# Designing an antibody Fv against a response regulatory domain-containing protein

The target is a response regulatory domain-containing protein: MPNKSLRILIADSDNDQALKIERALNQAGYFRVAPLRGNDALKGLRDAKAGVFDLLLISQKMAGGAGVDPAHYHRENAQFCHIRIYQDADALIAHLVAIMKNIDPPERI

The starting Fv, numbered sequentially along each chain: VH: QITLKESGPTLVKPTQTLTLTCTVSGFSLSDYRVNWIRQPPGKALEWLGVIFRSDYAHYNAAFMSRLTITKDNSKNQVVLTMNNMDPVDTATYYCARVPYDFFSDDLEYWGQGTLVTVSS VL: DIQMTQSPSSLSASVGDRVTITCKASQDIRYFLAWYQQKPGKAPKLLIYDRDKRHTGVPDRFSGSGYGTDFTFTISSLQPEDIATYFCQQTKSFPYTFGQGTKLEIK

Structure prediction before any mutation:
């Protein structure tokens, strides 16, 4: 059911937060998951082609803090098909199923 | 100088539990996934499962009722446990690491393998 | 599970020959395919990943192509040291299944 070829990046400077999210994604059937621990690594991806990455999960701290406009952030990071900004891993994980259903909807016949 | 080395018993009796240890060097298990693969003599490779850096393990459904993969990052060890061994489980068992490219699951580095014989 | 079917099962060729091995997936695996070389008594060695990318140190005579379900592995000019069994593996979805292998011999 999950599209296991989806490419998911977790941008969080806190390694324990990133691993917690990765584990939740693995348990949900998403295995192509990679952490990015710094803004320099994230900046290096700006030149990637659109559609190379399916989902960016980024901590509010790495995205620029509490005042970040999600729509503006996405326009500046178009190499990602979907972006979700989160405050902490537990809050993100509580909604992960709903998030992934929107990004990876069941195939319709 | 990335290395993986499998160790454990070379002879197991039917119904016994096999425990194999993969000891790694040159990389951290908190950063890389490790797979277990086996090869019966003269036959094709069989993918058994993977342990992720998150400690989540995923198993080939054909083996998941009797297969457990665990790890200890501080000891650089990945452990395969397989219950209820049968002579058909006779094989060379390998552990292998995927490359740093997290979008690829190709088995870049392999251990030398250990032959496990299951016989009365 | 995604089944991988290799052909031929065995192959004899002369040094300098172009060798072609095919691998067919039972489902669309896009480009998530790897090729391995295995010599007797040794662990497999990764040659090609993501369908067409050579692993570090792999000679240029080894190449891969294809997309979706039909894939080809080519040795452009066979060398004596290329005697081995070659396996494909799909890496799109678990379990990451292998082809049954192609045994390559020199005439």
């Amino acid at each position: 059911m999950p599209n296991k070829s989806l490419r998911i990046l977790i941008a969080d400077s806190d390694n324990d937060q990133a691993l917690k999210i990765e584990r939740a994604l693995n348990q949900a059937g998403y295995f192509r998951v990679a952490p990015l621990r710094g803004n320099d690594a994230l900046k290096g991806l700006r030149d990637a082609k659109a559609g190379v990455f399916d989902l960016l999960l980024i901590s509010q701290k790495m995205a620029g803090g509490a005042g970040v406009d999600p729509a503006h952030y996405h326009r500046e990071n178009a190499q990602f098909c979907h972006i979700r900004i989160y405050q902490d891993a537990d809050a993100l994980i509580a909604h992960l199923v709903a998030i992934m259903k929107n990004i990876d909807p069941p195939e319709r016949i | 100088q990335i290395t993986l080395k499998e160790s454990g018993p070379t002879l197991v009796k039917p119904t016994q539990t096999l425990t194999l240890t993969c000891t790694v060097s040159g990389f951290s298990l908190s950063d890389y996934r490790v797979n277990w693969i086996r090869q019966p003599p003269g036959k094709a490779l069989e993918w058994l499962g993977v342990i992720f850096r998150s400690d989540y393990a995923h198993y080939n459904a054909a083996f998941m009722s009797r297969l457990t993969i665990t790890k200890d990052n501080s000891k650089n060890q990945v452990v395969l446990t397989m219950n209820n061994m049968d002579p058909v489980d006779t094989a060379t068992y390998y552990c292998a690491r995927v490359p740093y490219d997290f979008f690829s699951d190709d088995l870049e580095y392999w251990g030398q393998g250990t032959l496990v014989t299951v016989s009365s | 599970d995604i089944q991988m079917t290799q052909s031929p099962s065995s192959l004899s060729a002369s040094v300098g020959d172009r060798v072609t091995i095919t691998c067919k997936a039972s489902q669309d695996i896009r480009y998530f395919l790897a090729w391995y070389q295995q010599k007797p008594g040794k662990a497999p060695k990764l040659l090609i990943y993501d369908r067409d990318k050579r692993h570090t140190g792999v000679p240029d005579r080894f190449s891969g192509s294809g997309y979706g379900t039909d894939f080809t592995f080519t040795i452009s000019s066979l060398q004596p040291e290329d005697i081995a069994t070659y396996f494909c593996q799909q890496t799109k979805s678990f379990p990451y299944t292998f082809g049954q292998g192609t045994k390559l011999e020199i005439k």

All structures and effects on binding here are computational predictions, not measurements.

## CDR-H3 and CDR-L1 at the target's strands

For the VH F102M plus VL F32Y variant, the interface is predicted to bind better. VH Met102 keeps the old ring's contact with target Ala34 and adds Leu9, perhaps because a flexible chain fits these hydrophobic strand residues better. VL Tyr32 stays against target Arg32 but leaves Ser5. Both swaps enter the parent sequence, the best design so far, which changes only after a predicted gain.

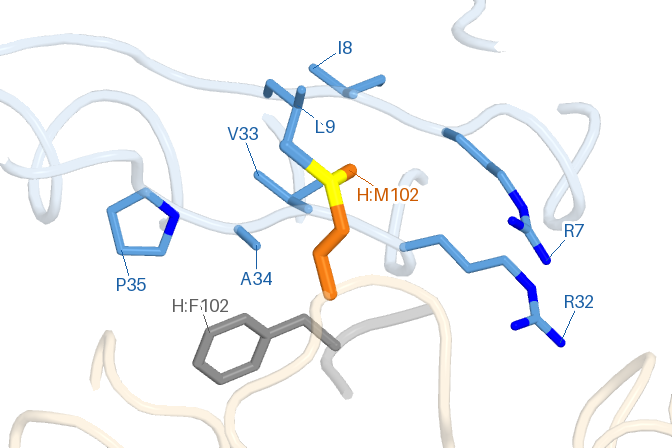
VH F102M near target Leu9 and Ala34, with the old side chain gray, the new one orange and target residues blue. These views use one predicted model apiece and draw its polar contacts as dashes; some don't hold up in repeat predictions, and the text doesn't count them.

## CDR-H2 and CDR-L3 around the helix and Phe31

For VH S54Q and D55Q with VL R30H, the computed result is a large loss relative to the parent sequence. VH Ser54 had fitted against target Glu22 and Arg23 and hydrogen-bonded to Asn26, while the other two positions barely reached the target. Glutamine may crowd that spot, but the variant cannot be placed reliably.

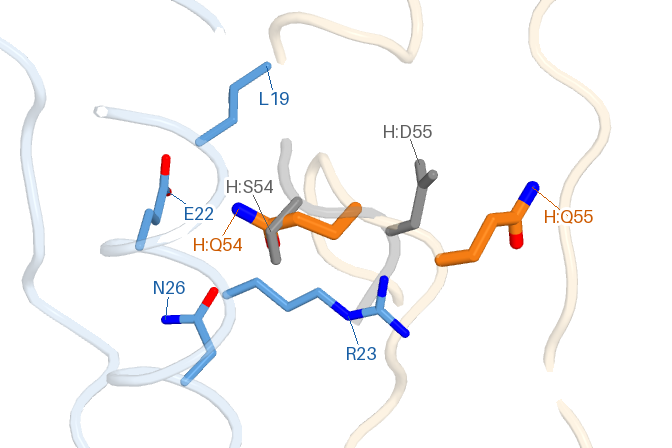
VH S54Q and D55Q beside target Glu22, Arg23 and Asn26.

The variant with VH F52Y and Y56D and VL F94H is a much weaker predicted binder. All three original rings lie against target Phe31. No dependable pose emerges, though making this aromatic cluster more polar is a plausible cause.

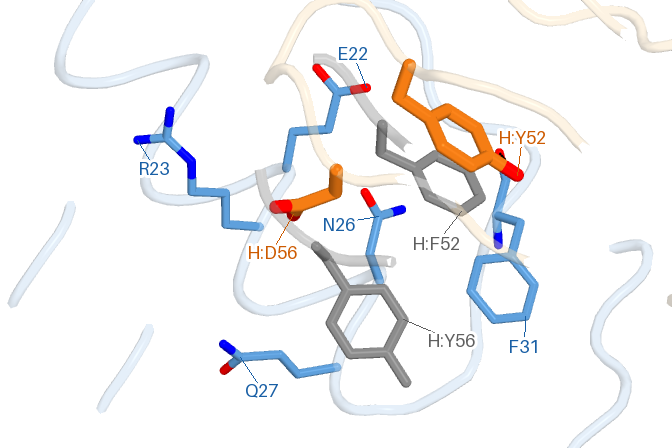
VH Y56D and F52Y near target Asn26, Gln27 and Phe31.

With VH H58L and VL S93D and F94Y, predicted binding improves, and all three carry forward. VH Leu58 and VL Tyr94 retain contact with target Phe31, whose ring may prefer leucine to the more polar histidine. VL Asp93 only grazes target Lys4, while VH Arg53 and Tyr100 pick up target Pro35.

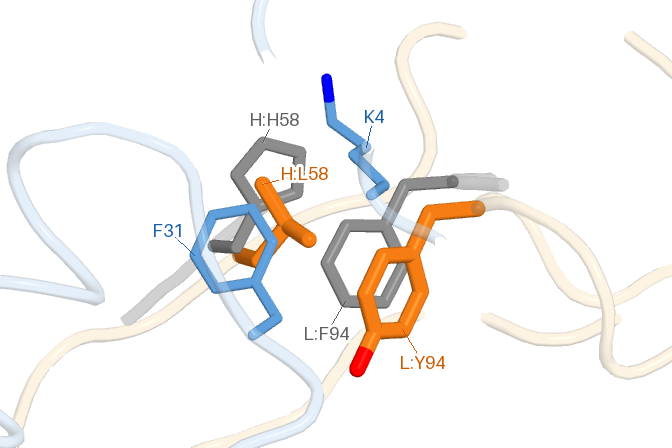
VL F94Y and VH H58L with target Lys4 and Phe31.

## Contacts at Arg32, Leu19 and Leu9

For VH D105I with VL K92Y, the modelled interface binds worse. The backbone hydrogen bond from VL 92 to target Arg32 disappears, as does the bond from VL Tyr31 to target Arg7. Both new side chains merely brush the target, and a new salt bridge from VL Asp93 to target Lys4 apparently cannot compensate.

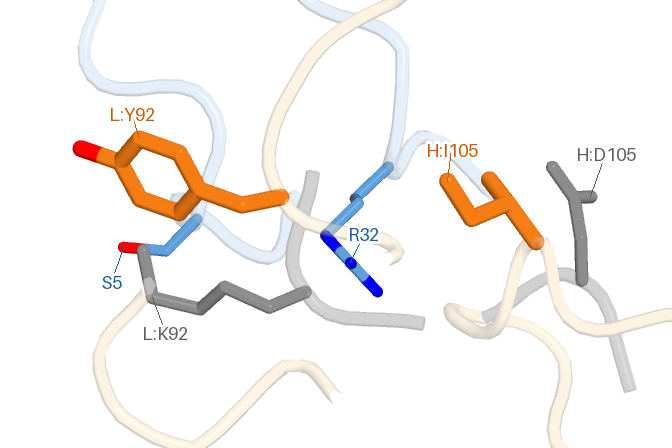
VL K92Y and VH D105I near target Ser5 and Arg32.

For VH S30T and D105I with VL T91I, the prediction is a gain, and this becomes the parent sequence. VH Thr30, with its extra methyl group, settles against target Leu19. VL Ile91 preserves the backbone bond to target Arg32, and VH Ile105 finds no stable partner. The step does not show which swap matters.

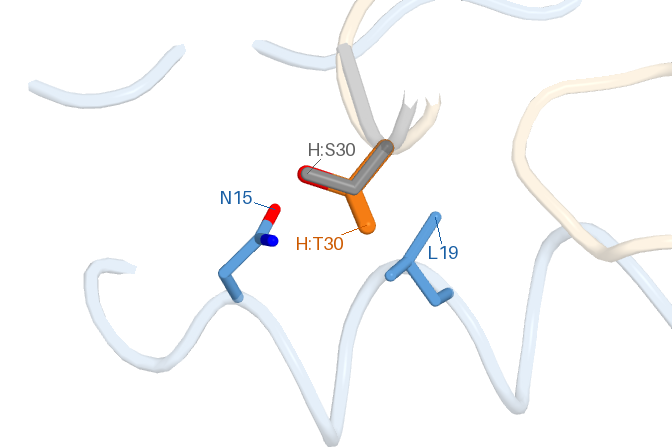
VH S30T beside target Asn15 and Leu19.

The VH T30Q, F52Y and F103G variant is expected to be a far weaker binder. It has no trustworthy pose. Glycine removes the ring that covered target Leu9 and Ala34, a likely cost, although the contacts at target Leu19 and Phe31 may suffer too.

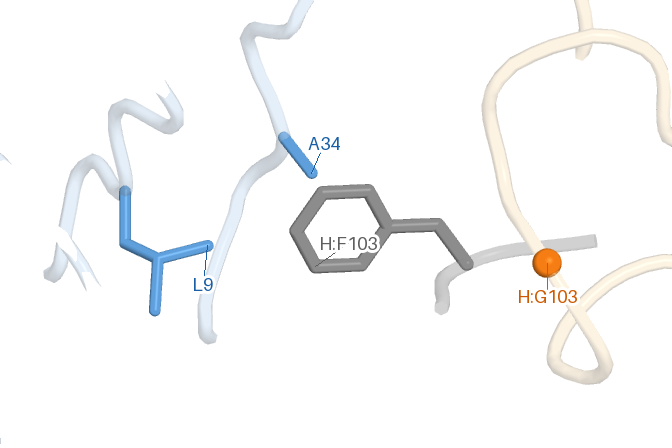
VH F103G laid onto the earlier design's pose, with target Leu9 and Ala34.

With VH T30A and S54N and VL K92F, predicted binding holds about steady, so the parent sequence stays. VH Ala30 lets go of target Leu19, while VH Asn54 keeps serine's hydrogen bonds to target Arg23 and Asn26. VL Phe92 trades a bond to target Ser5 for contact with Lys4. These changes may cancel out.

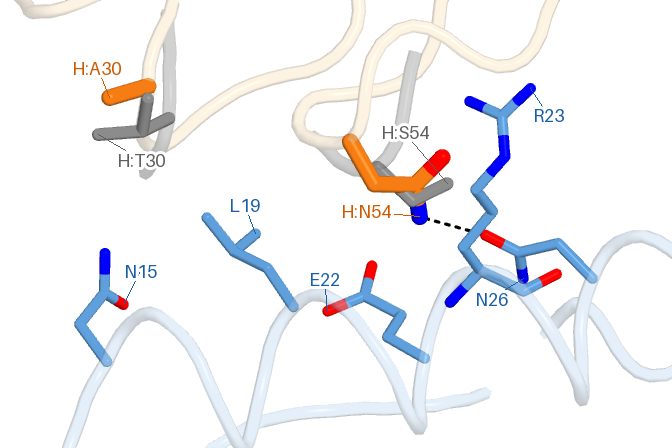
VH S54N and T30A near target Leu19, Arg23 and Asn26.

## The VL loops and their VH neighbours

For VH M102F with VL I91M and Y94R, the interface is computed to bind worse. VL Arg94 scarcely reaches target Phe31, and VH Arg33 loses its bond to that residue's backbone. VH Phe102 keeps target Phe53 but drops Arg7. Loosening around target Phe31 is one likely cost.

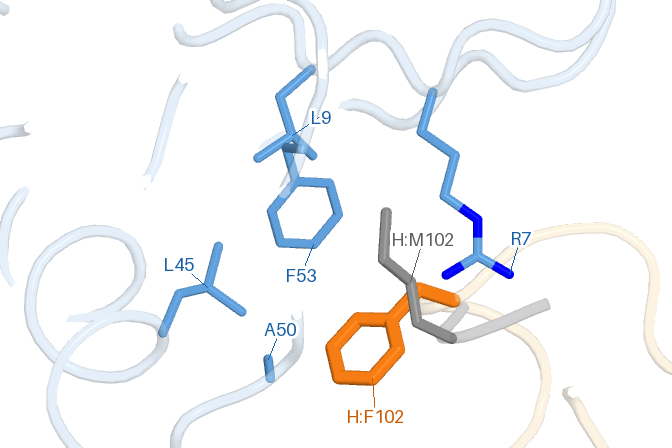
VH M102F near target Arg7, Leu9 and Phe53.

For VL D93Y and Y94K, the predicted result is a large loss. The contacts these positions made with target Lys4 and Phe31 both vanish. Together with the previous step, this suggests that a positive side chain at VL 94 is a poor substitute for a ring.

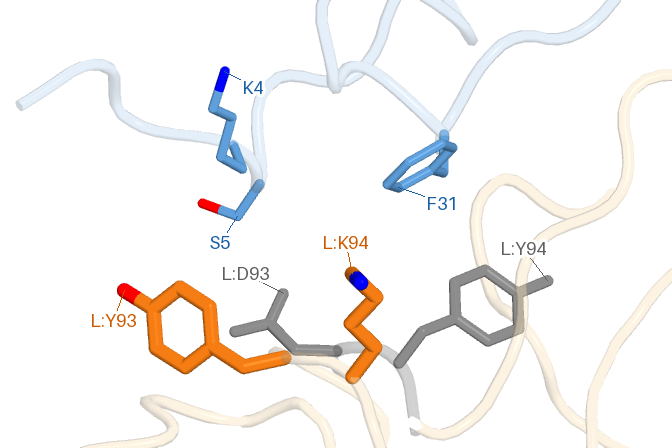
VL D93Y and Y94K with target Lys4 and Phe31.

The variant with VH R53N and VL Y32D and K92E is a weaker predicted binder. VH Asn53 reduces the salt bridge with target Glu22 to a hydrogen bond and misses the Val33 backbone. VL Asp32 gains a salt bridge to target Arg32, but VL 91 and 92 lose their backbone bonds to it. Matching that arginine's charge seems insufficient to offset the losses.

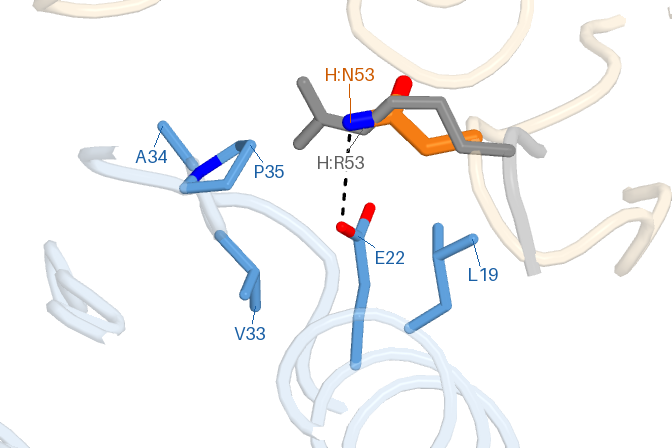
VH R53N near target Glu22 and Val33.

With VL K92Y and Y96L, modelled binding improves, and both swaps are kept. VL Tyr92 lies along target Lys4 and hydrogen-bonds to its backbone, while VL Leu96 makes no lasting contact. Unlike in the earlier K92Y step, the backbone bond to target Arg32 survives, suggesting that this tyrosine's value depends on its surroundings.

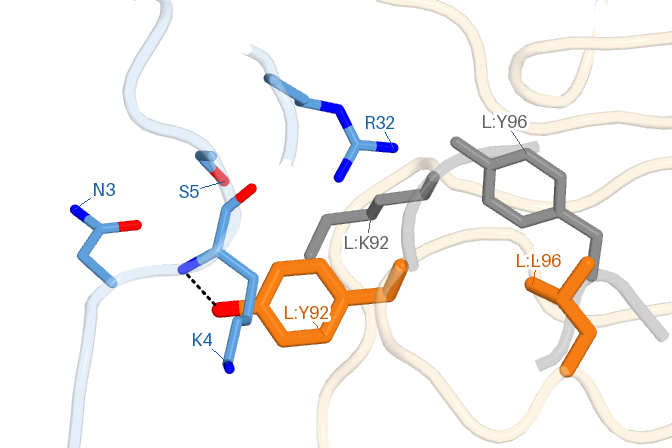
VL K92Y and Y96L with target Lys4, Ser5 and Arg32.

For VH T30S and Y100S with VL R30N, the interface is predicted to bind better, and all three join the parent sequence. Neither serine holds the target, and VL Asn30 loses a hydrogen bond to target Ser5, so direct contacts do not explain the gain. The effect may be indirect: VH Arg53 regains the target's Val33 backbone and no longer sits near its like-charged Arg37.

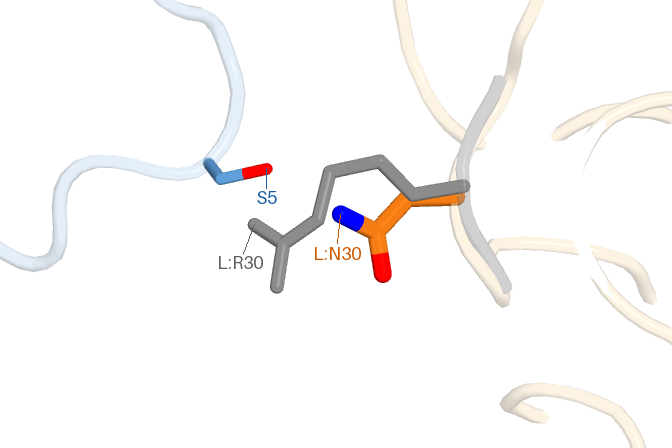
VL R30N beside target Ser5.

## CDR-H2, CDR-H3 and the Lys4 edge

For VH F52N, S54R and L58D, the computed result is a large loss. VH Arg54 forms a salt bridge with target Glu22, but VH Arg53 loses its own. VH Asn52 and Asp58 no longer cover target Phe31, and a hydrogen bond from the aspartate to target Asn26 seems a poor exchange.

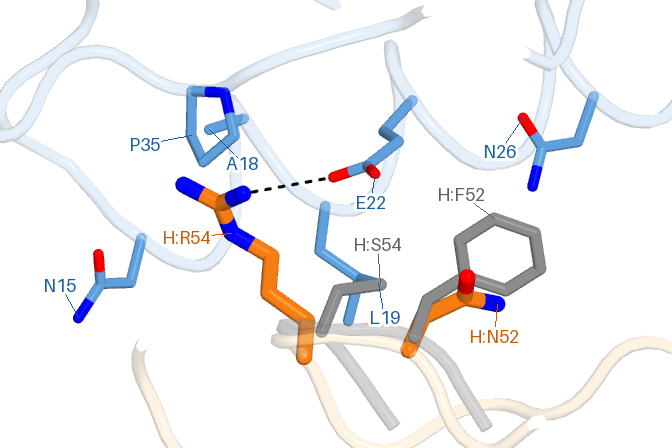
VH S54R and F52N near target Leu19, Glu22 and Asn26, with the old binder laid onto the new pose.

The VH F103I plus VL Y92T variant is predicted to be a much weaker binder. The pose shifts, and the smaller VH Ile103 reaches neither Leu9 nor Phe53 on the target. VL Thr92 keeps the backbone bond to target Arg32 but gives up Lys4. Either missing ring could be responsible.

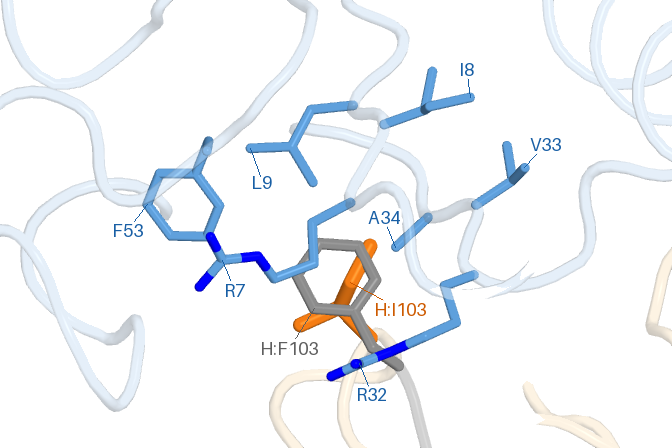
VH F103I among target Arg7, Leu9, Ala34 and Phe53.

With VH S54R and F103I, predicted binding weakens. VH Arg54 finds a salt bridge to target Asp16, but VH Ile103 loses target Arg7 and Leu9. Both isoleucine variants miss that leucine, which suggests the patch needs phenylalanine's reach.

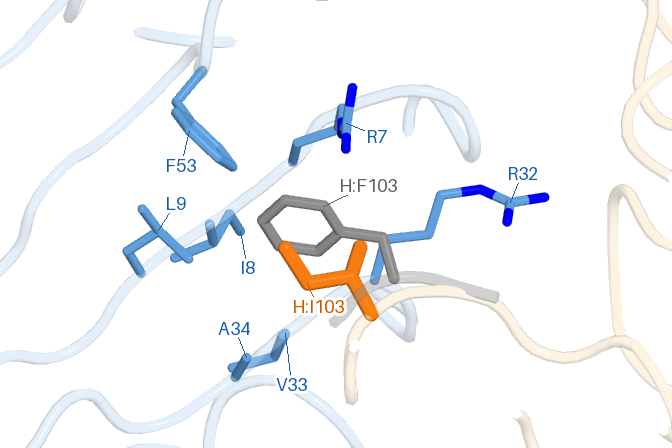
VH F103I with target Arg7, Leu9, Arg32 and Phe53.

For VH D55K and I105T with VL Y92F, the modelled interface binds far worse. Lacking the hydroxyl, VL Phe92 still touches target Lys4 but loses the bond to its backbone. VH Lys55 brings positive charge near target Arg23, and VH Thr105 remains peripheral. These small contact changes do not fully explain so large a loss.

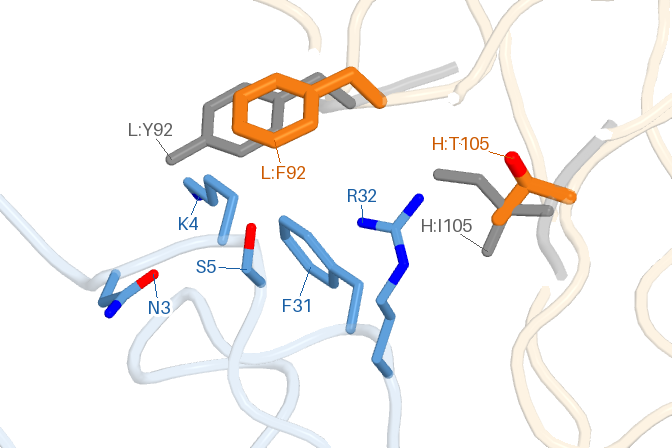
VL Y92F and VH I105T near target Lys4, Phe31 and Arg32.

## The whole interface

The best design is predicted to bind far better than the start. It carries VH H58L, Y100S, F102M and D105I, and VL R30N, F32Y, T91I, K92Y, S93D, F94Y and Y96L, with VH 30 back to serine.

Its sequence is: VH: QITLKESGPTLVKPTQTLTLTCTVSGFSLSDYRVNWIRQPPGKALEWLGVIFRSDYALYNAAFMSRLTITKDNSKNQVVLTMNNMDPVDTATYYCARVPSDMFSIDLEYWGQGTLVTVSS VL: DIQMTQSPSSLSASVGDRVTITCKASQDINYYLAWYQQKPGKAPKLLIYDRDKRHTGVPDRFSGSGYGTDFTFTISSLQPEDIATYFCQQIYDYPLTFGQGTKLEIK

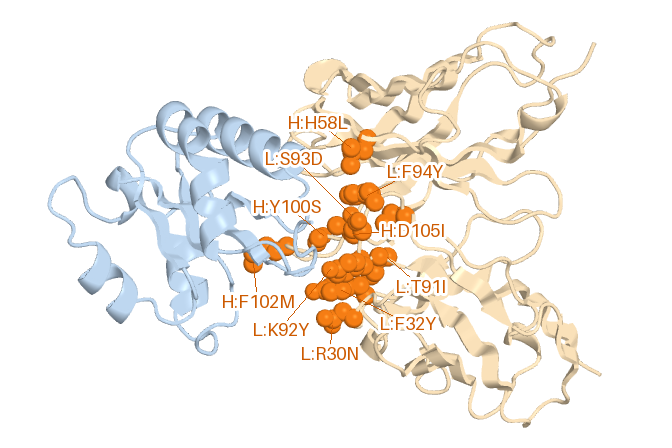
The final complex, with the target pale blue, the binder pale orange and side chains that differ from the start as orange spheres.

Every step combines swaps, so preferences at single positions are inferences. The predictions favor hydrophobic cover in two places. VH Phe103 spans target Arg7, Leu9, Arg32, Ala34 and Phe53, with flexible VH Met102 alongside. VH Phe52, VH Leu58 and VL Tyr94 surround target Phe31, whose backbone bonds to VH Arg33.

Around these patches, they favor a long, positive VH Arg53 reaching target Glu22 and the Val33 backbone, a small polar residue at VH 54, and VH Tyr56 along the helix. VL Tyr92 and acidic VL Asp93 suit target Lys4, VL Tyr31 bonds to target Arg7, and the backbones of VL 91 and 92 hold target Arg32 beside VL Tyr32.

The predictions argue against shrinking VH Phe103, putting long side chains at VH 54, or replacing the residues around target Phe31 with charged or strongly polar ones. A new salt bridge is not expected to repay the loss of this packing or of the backbone hydrogen bonds.